The target was the spore protease YyaC from Clostridia, possibly a single domain of it: MCNKIHRQLKEAGPANWPLKIRGHYEEPHLANKLGRTLAEYLLSEDPAGLRPLVIVAIGTDRSTGDSLGPLVGTKLQQMNMETNVFGTLEQPVHAVNLEETLESICSQYSNPLVIAVDACLGRTESVGYITLARGTLQPGAGVNKSLPGVGNVHFTGIVNIGGYMEYFVLQNTRLHLVWKMSDIIASAVYQGFLLFRYQLKKKEESLPSCLQ

The starting design was a 76-residue minibinder: QFNIFEMKKKLSPADYNFLLSFFYDEFGLEASSYDSFTEDEEDDFEELLEEGDFSDDDLDTLDFFEYMYEEFLKKQ

Predicted complex (target, then binder):
Amino acid sequence: MCNKIHRQLKEAGPANWPLKIRGHYEEPHLANKLGRTLAEYLLSEDPAGLRPLVIVAIGTDRSTGDSLGPLVGTKLQQMNMETNVFGTLEQPVHAVNLEETLESICSQYSNPLVIAVDACLGRTESVGYITLARGTLQPGAGVNKSLPGVGNVHFTGIVNIGGYMEYFVLQNTRLHLVWKMSDIIASAVYQGFLLFRYQLKKKEESLPSCLQ
Amino acid sequence: QFNIFEMKKKLSPADYNFLLSFFYDEFGLEASSYDSFTEDEEDDFEELLEEGDFSDDDLDTLDFFEYMYEEFLKKQ
Repeated sequence: MCNKIHRQLKEAGPANWPLKIRGHYEEPHLANKLGRTLAEYLLSEDPAGLRPLVIVAIGTDRSTGDSLGPLVGTKLQQMNMETNVFGTLEQPVHAVNLEETLESICSQYSNPLVIAVDACLGRTESVGYITLARGTLQPGAGVNKSLPGVGNVHFTGIVNIGGYMEYFVLQNTRLHLVWKMSDIIASAVYQGFLLFRYQLKKKEESLPSCLQ
Repeated sequence: QFNIFEMKKKLSPADYNFLLSFFYDEFGLEASSYDSFTEDEEDDFEELLEEGDFSDDDLDTLDFFEYMYEEFLKKQ
């Protein structure tokens, strides 16, 4: 049990899985840790397994710092996940087309369960950290502050220092860092997806046959 | 139930490395790299599977590992 959720559910009152977790991309076993937590979040959101799962990976390939999402999306496609991925290097989802993309998703899928991925800028000590959180992701500042929130759960990665000249900072972000972070996030999403499906199957198998 | 050398023959290198990396993460094996595994590391993994003293939680983890292997076989 992690330090922030050391209380048992019956002792904690309301259900109290952590609202978020984070780790540095060089932390050993981070993909596994994030994947297990993602599966718990997905089971909490869709315990019956009835919602179509969709990935929305936000960013562009115009700068290394903003390519985190598209790299994750591309890697997930290459893993042949049995789910729909929006946002790849070839077909990125970014500030200009995000709203249209979300409208398209809502028209294609009834009550989709959405995992969002985006890069952000932060403090020096936070660079290289990946956060998985419940709830909607507010996309990075970009050029439009009116963008809708995205997802039921989300990953964010801090790829460089925020503050001044953010377009320049994103353009000058080390690709190695973003690449390694995208490996961790893609692996975590795939592990979490597989574990989520496995847990649903185990629940189905444990039901008495006369109740099915 | 599963044999590492059979896994290596039947799976793509990417799927094989994914499964072995998962096992390393869950059971705390030391690896020189998560991108590829040496023969010694593969032998250590096989030895643990054959001779390991697994708790109930470990057995649940191994059941999930087998589930993933079966899913990967379907997409080959």

The site comprised the target's loop residues E27, P28 and H29, the adjoining helical residues L30, A31, N32 and R36, M79, and a helical stretch from S187 to K202. The binder faced it mainly with helices 2 and 4. Every structure and binding outcome described here was computed rather than measured.

The first variant changed F to W at position 18, in binder helix 2, where F18 had packed on the target's S187, Y190 and Q191. The predicted effect on binding was strongly negative. W18 hydrogen-bonded to S187 and kept Q191 but left Y190, and the binder's D63 stopped packing on the target's Y198. The larger ring may have shifted the binder in its seat. The starting design remained the running best.

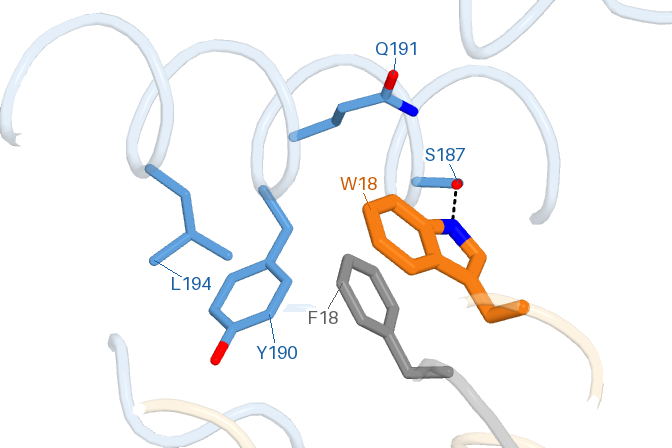
F to W at position 18 beside target S187, Y190, Q191 and L194, with the old side chain gray, the new one orange and target residues blue. Each close-up shows one of several predicted models, with close polar atoms joined by dashes; the text goes by what most predictions agree on, which may be fewer bonds.

In helix 4, F to Y at position 64 altered a ring that lay on the target's L194, L195 and Y198. Put simply, the mutation was predicted to make the binder stick less tightly. Y64 kept those contacts and hydrogen-bonded to the L195 backbone, but the binder's K75 lost its bond to the backbone of target M79. Accommodating the hydroxyl may have displaced the helix slightly.

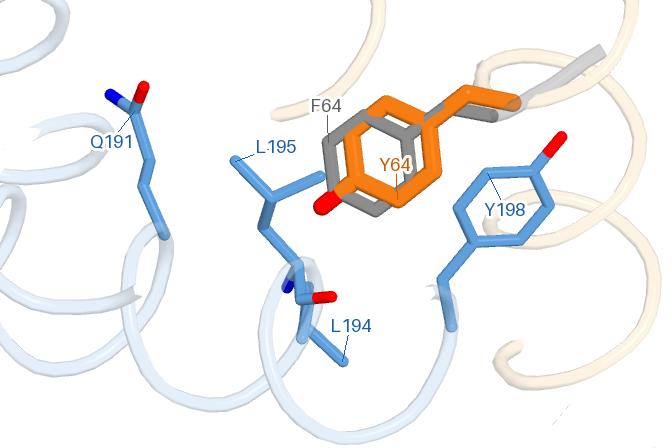
F to Y at position 64, with target Q191, L194, L195 and Y198.

Y to E at position 67 replaced a helix 4 ring that rested against the target's R197, Y198 and K201. This likely made a far looser binder than the running best. The model could not place the variant reliably. A carboxylate might have been expected to suit the two basic residues, but charge apparently could not substitute for a broad ring against their long side chains.

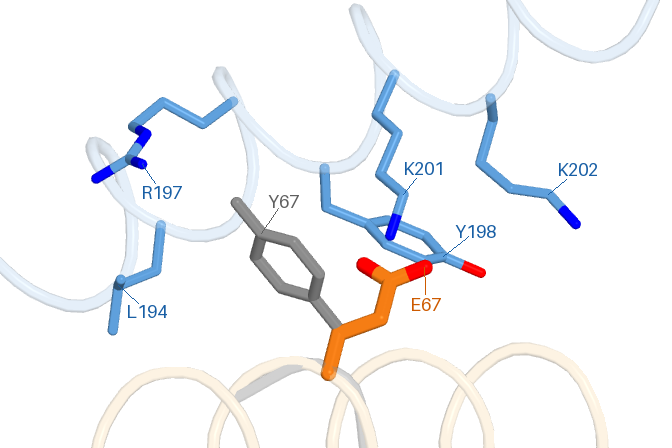
Y to E at position 67, overlaid on the earlier design's pose, with target R197, Y198 and K201.

D to T at position 25, in helix 2, exchanged an acid that hydrogen-bonded to the target's H29 and packed on H29 and N32. When assessed, the binder was predicted to perform like the running best, which was kept. T25 retained the packing without the hydrogen bond, and the binder's K75 picked up target N80. The bond to H29 seemed to contribute little.

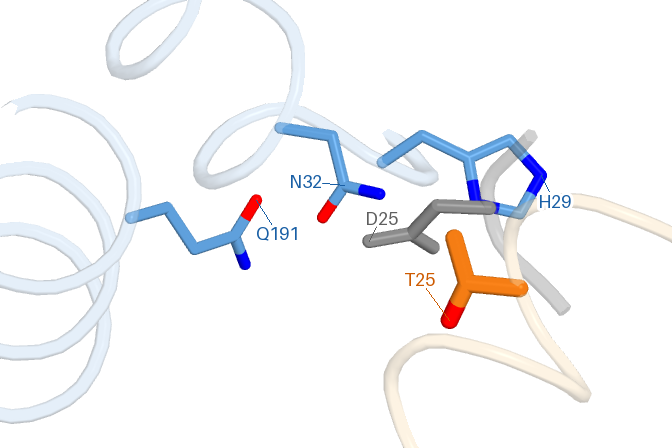
D to T at position 25, with target H29, N32 and Q191.

D to Y at position 25 put a ring in place of the same acid beside the target's H29 and N32. With this mutation, the binder was expected to bind about equally well, and it was not adopted. Y25 packed on H29 alone. The position evidently had room for bulk but gained nothing from it.

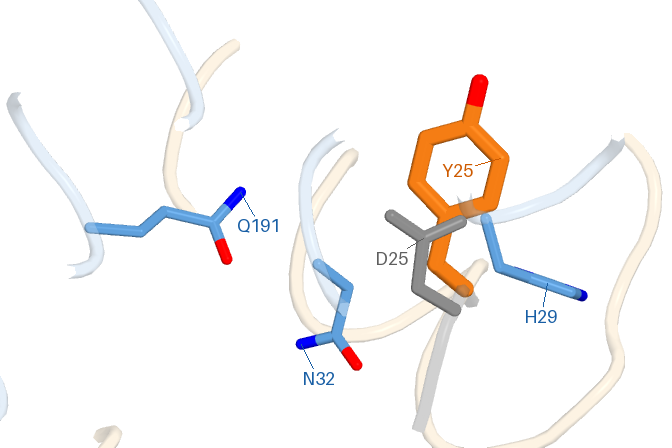
D to Y at position 25, with target H29, N32 and Q191.

E to K at position 71 reversed a helix 4 charge that had formed a salt bridge with the target's R197 while also lying near the like-charged E82. The mutation made predicted binding weaker. K71 found no stable partner on the target. The salt bridge was probably worth more than any relief from repulsion by E82.

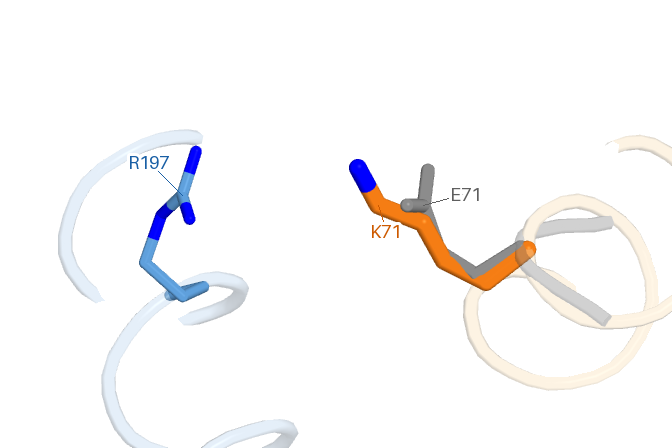
E to K at position 71, with target R197.

Y to M at position 67 offered a flexible, nonpolar side chain where the ring had met the target's R197, Y198 and K201. The computed effect on binding was sharply negative, and no dependable pose emerged. Hydrophobic character alone did not seem enough here, which pointed to the ring's flat, rigid shape.

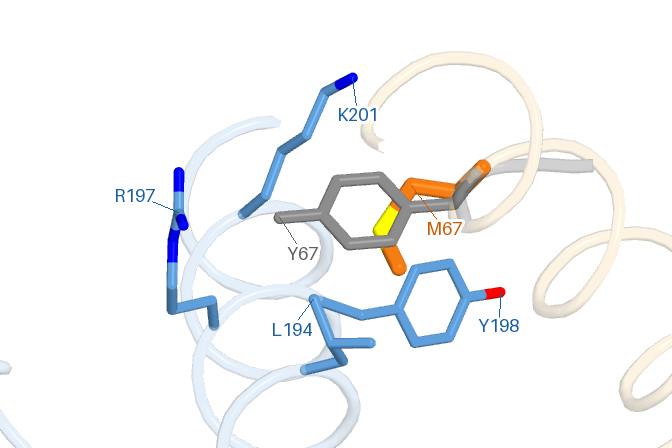
Y to M at position 67, overlaid on the earlier design's pose, with target R197, Y198 and K201.

Y to A at position 67 cut the side chain facing those same target residues back to a methyl group. In short, the binder was predicted to stick much less tightly. Its placement was again uncertain. Acidic, flexible and small replacements had all fared alike, suggesting that the ring helped anchor helix 4.

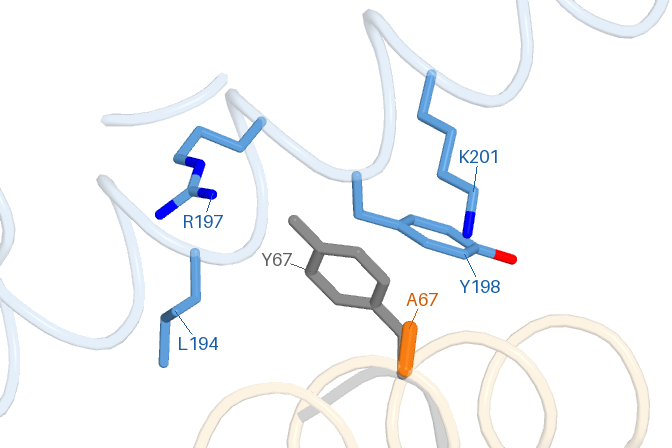
Y to A at position 67, overlaid on the earlier design's pose, with target R197, Y198 and K201.

F to W at position 64 enlarged the ring that sat on the target's L194, L195 and Y198. Relative to the running best, this likely made a much looser binder. The model settled on no trustworthy arrangement. With Y costly and W more so, the space here appeared too tight for anything larger than F.

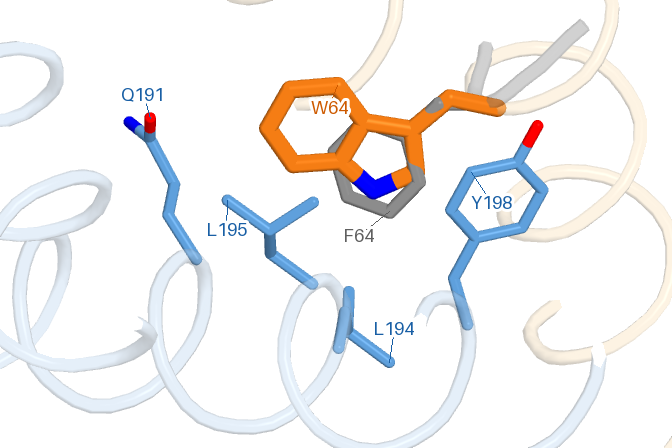
F to W at position 64, with target Q191, L194, L195 and Y198.

D to E at position 60 lengthened a helix 4 acid that only grazed the target's Y198. This variant was predicted to outperform the starting design and became the running best. E60 brushed both Y198 and K202 of the target, and the binder's E26 gained packing on target N32. Such light contacts did not fully explain the gain, though the extra reach toward K202 and the greater helix propensity of E may have helped.

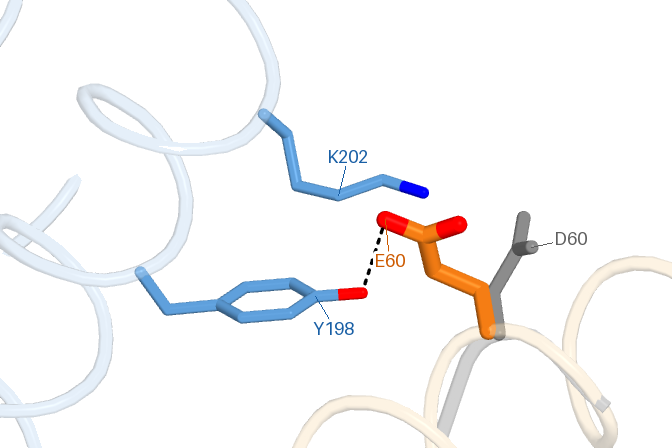
D to E at position 60, with target Y198 and K202.

The next variant combined F to A at position 18, E to Y at position 26, D to E at position 63 and M to L at position 68. F18 had packed on the target's Y190, Q191 and L194, and E26 had hydrogen-bonded to N32 and paired with R36. D63 had bonded to Y198 and paired with K202, while M68 lay on L194. With these mutations, the binder was expected to bind far worse. No reliable pose was found. Losing both a ring and a salt bridge from helix 2 was a plausible cause, but no single mutation could be blamed.

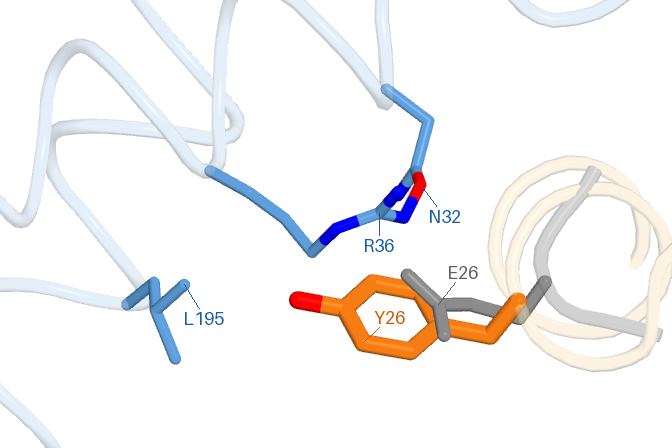
E to Y at position 26, with target N32, R36 and L195.

D to G at position 25 removed the side chain that had bonded to the target's H29 and packed on H29 and N32. The mutation made predicted binding stronger and was carried forward alongside E60. G25 hardly met either residue, but the binder's F22 gained a backbone hydrogen bond to target N32 and packing on Q191, while F18 traded L194 for S187. Since T and Y had changed little, having no side chain at all may have let helix 2 settle more favorably.

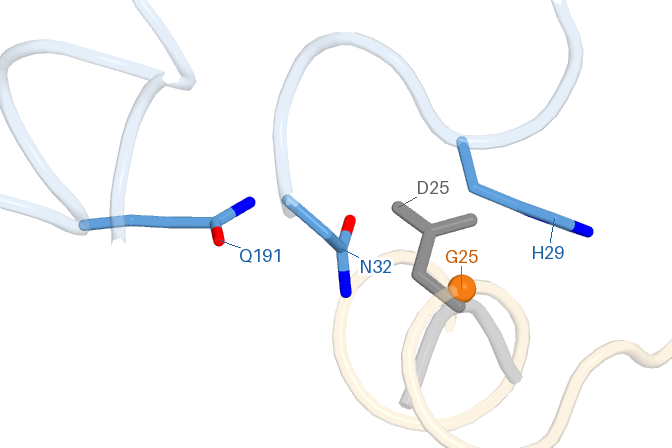
D to G at position 25, with target H29, N32 and Q191.

F to M at position 72 replaced a helix 4 ring that packed on the target's Y190 and L194. The predicted effect on binding was roughly neutral, and F72 stayed. M72 held Y190 but not L194, and the binder's T61 lost a hydrogen bond to target R36. A flexible nonpolar chain seemed adequate at this spot.

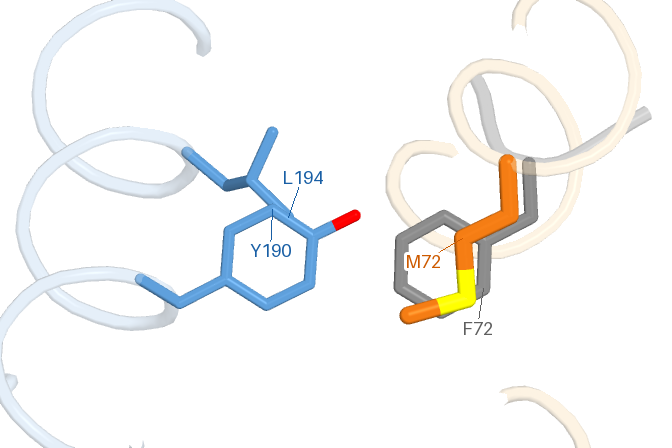
F to M at position 72, with target Y190 and L194.

T to V at position 61, in helix 4, took away the hydroxyl that bonded to the target's R36. Put simply, the binder was predicted to stick much as before, so T61 was retained. V61 made no lasting target contact, and the binder's F18 let go of target S187. Neither interaction appeared to matter much.

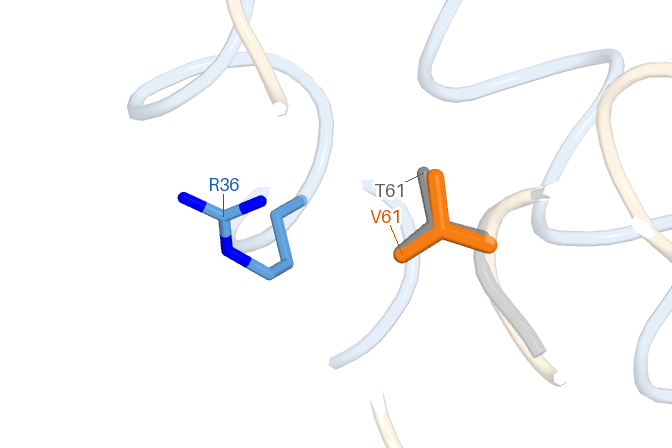
T to V at position 61, with target R36.

Another variant joined F to L at position 22, F to W at position 64, E to Q at position 71 and F to Y at position 72. F22 had touched the target's Q191 and, through its backbone, N32. F64 had covered L194, L195 and Y198, E71 had paired with R197, and F72 had lain on Y190 and L194. Together the mutations likely made a far looser binder than the running best. The pose could not be established. W64 had been very damaging alone and may have sufficed, leaving the other mutations unresolved.

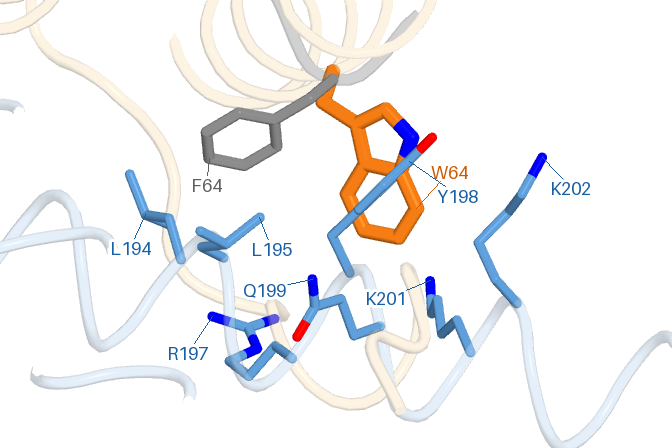
F to W at position 64, overlaid on the earlier design's pose, with target L194, L195, R197 and Y198.

F to M at position 18 was then combined with E to I at position 26, L to V at loop position 29 and E to H at position 60. F18 had packed on the target's S187, Y190 and Q191, E26 had engaged N32 and R36, and the binder's L29 had skimmed target H29. In the running best, E60 hydrogen-bonded to Y198 and packed on it. The variant was predicted to underperform the running best by a wide margin. M18 kept the old partners and added M79, and V29 still skimmed H29, but I26 merely packed on R36 and H60 on Y198. The hydrogen bonds from the binder's F22 backbone and T61 also disappeared. The loss of polar pairing may have been responsible, though no mutation was isolated.

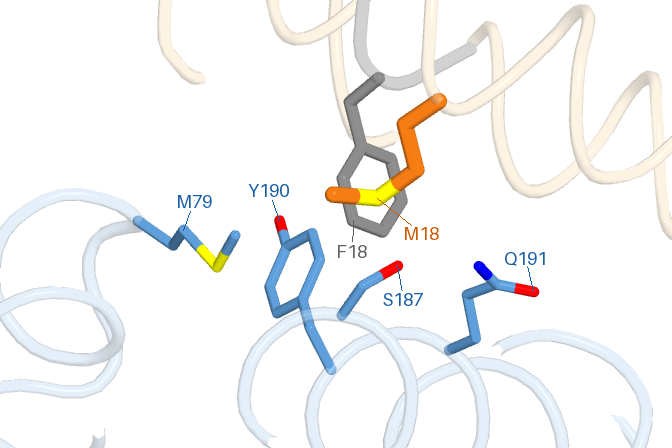
F to M at position 18, with target M79, S187, Y190 and Q191.

A further variant carried Y to F at position 24, Y to E at position 34, F to Q at position 64 and Y to F at position 67. Y24 in helix 2 and Y34 in a loop had both been at the fringe of the target's H29. F64 had packed on L194, L195 and Y198, and Y67 by then on Y198 alone. With these mutations the binder was expected to bind better, and all of them entered the running best.

F24 stayed marginal, while E34 hydrogen-bonded to the H29 backbone. Q64 bonded to the target's R36 and still packed on L195 and Y198, and F67 spanned R197, Y198 and K201. The binder's F22 and M68 gained target L195 and F18 traded S187 for L194, while the F22 backbone and T61 lost their hydrogen bonds. The credit could not be divided, but the result fitted a need for a ring at position 67 and for limited bulk at 64.

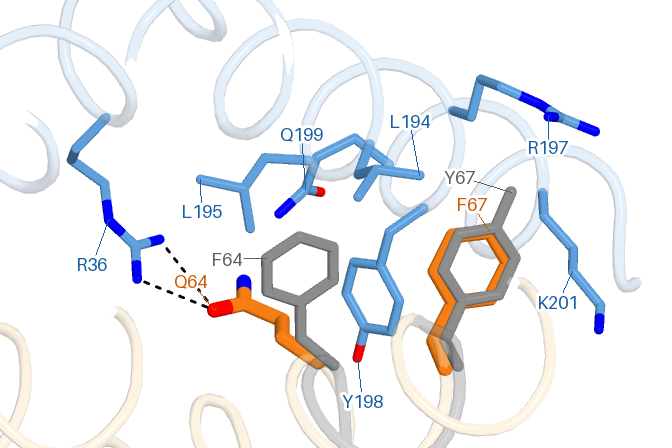
F to Q at position 64 and Y to F at position 67, with target R36, L194, L195, R197, Y198 and K201.

F to L at position 18 shrank the side chain that packed on the target's Y190, Q191 and L194. The mutation made predicted binding about the same, and F18 was kept. L18 held Y190 and Q191 without L194, and the binder's D35 came near the like-charged target D183. A medium-sized nonpolar residue apparently served here, where W had seemed too large.

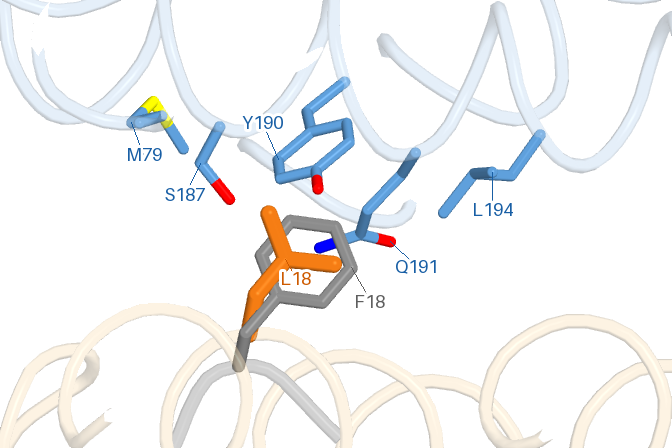
F to L at position 18, with target M79, S187, Y190, Q191 and L194.

The best design overall carried F24, G25, E34, E60, Q64 and F67. It was predicted to bind far better than the starting design, with a confidently modelled interface.

Its sequence was: QFNIFEMKKKLSPADYNFLLSFFFGEFGLEASSEDSFTEDEEDDFEELLEEGDFSDDDLETLDQFEFMYEEFLKKQ

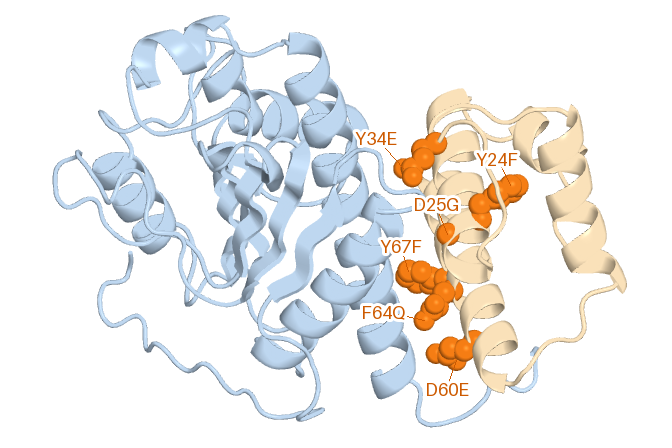
The whole final complex, with the target pale blue, the binder pale orange and the side chains that differ from the start as orange spheres.

The predictions favored a binder that covered the target's helix from Y190 to K201 with nonpolar side chains, supplied by binder positions 18, 22, 67, 68 and 72. Position 67 called for an aromatic ring against R197, Y198 and K201, whereas position 18 accepted F or L and position 72 accepted F or M. Position 64 suited F or, in the final combination, a Q that reached the target's R36.

Around this core, the predictions favored an acid at binder position 71 for the target's R197, E at position 60 beside Y198, and G at position 25 near H29. The final model also paired the binder's E26 with target N32 and R36, D63 with Y198, E34 and the L29 backbone with H29, and K75 with M79 and Y190, although these were not tested singly. The changes to avoid were W at position 18, rings larger than F at 64, loss of the ring at 67 and a positive charge at 71.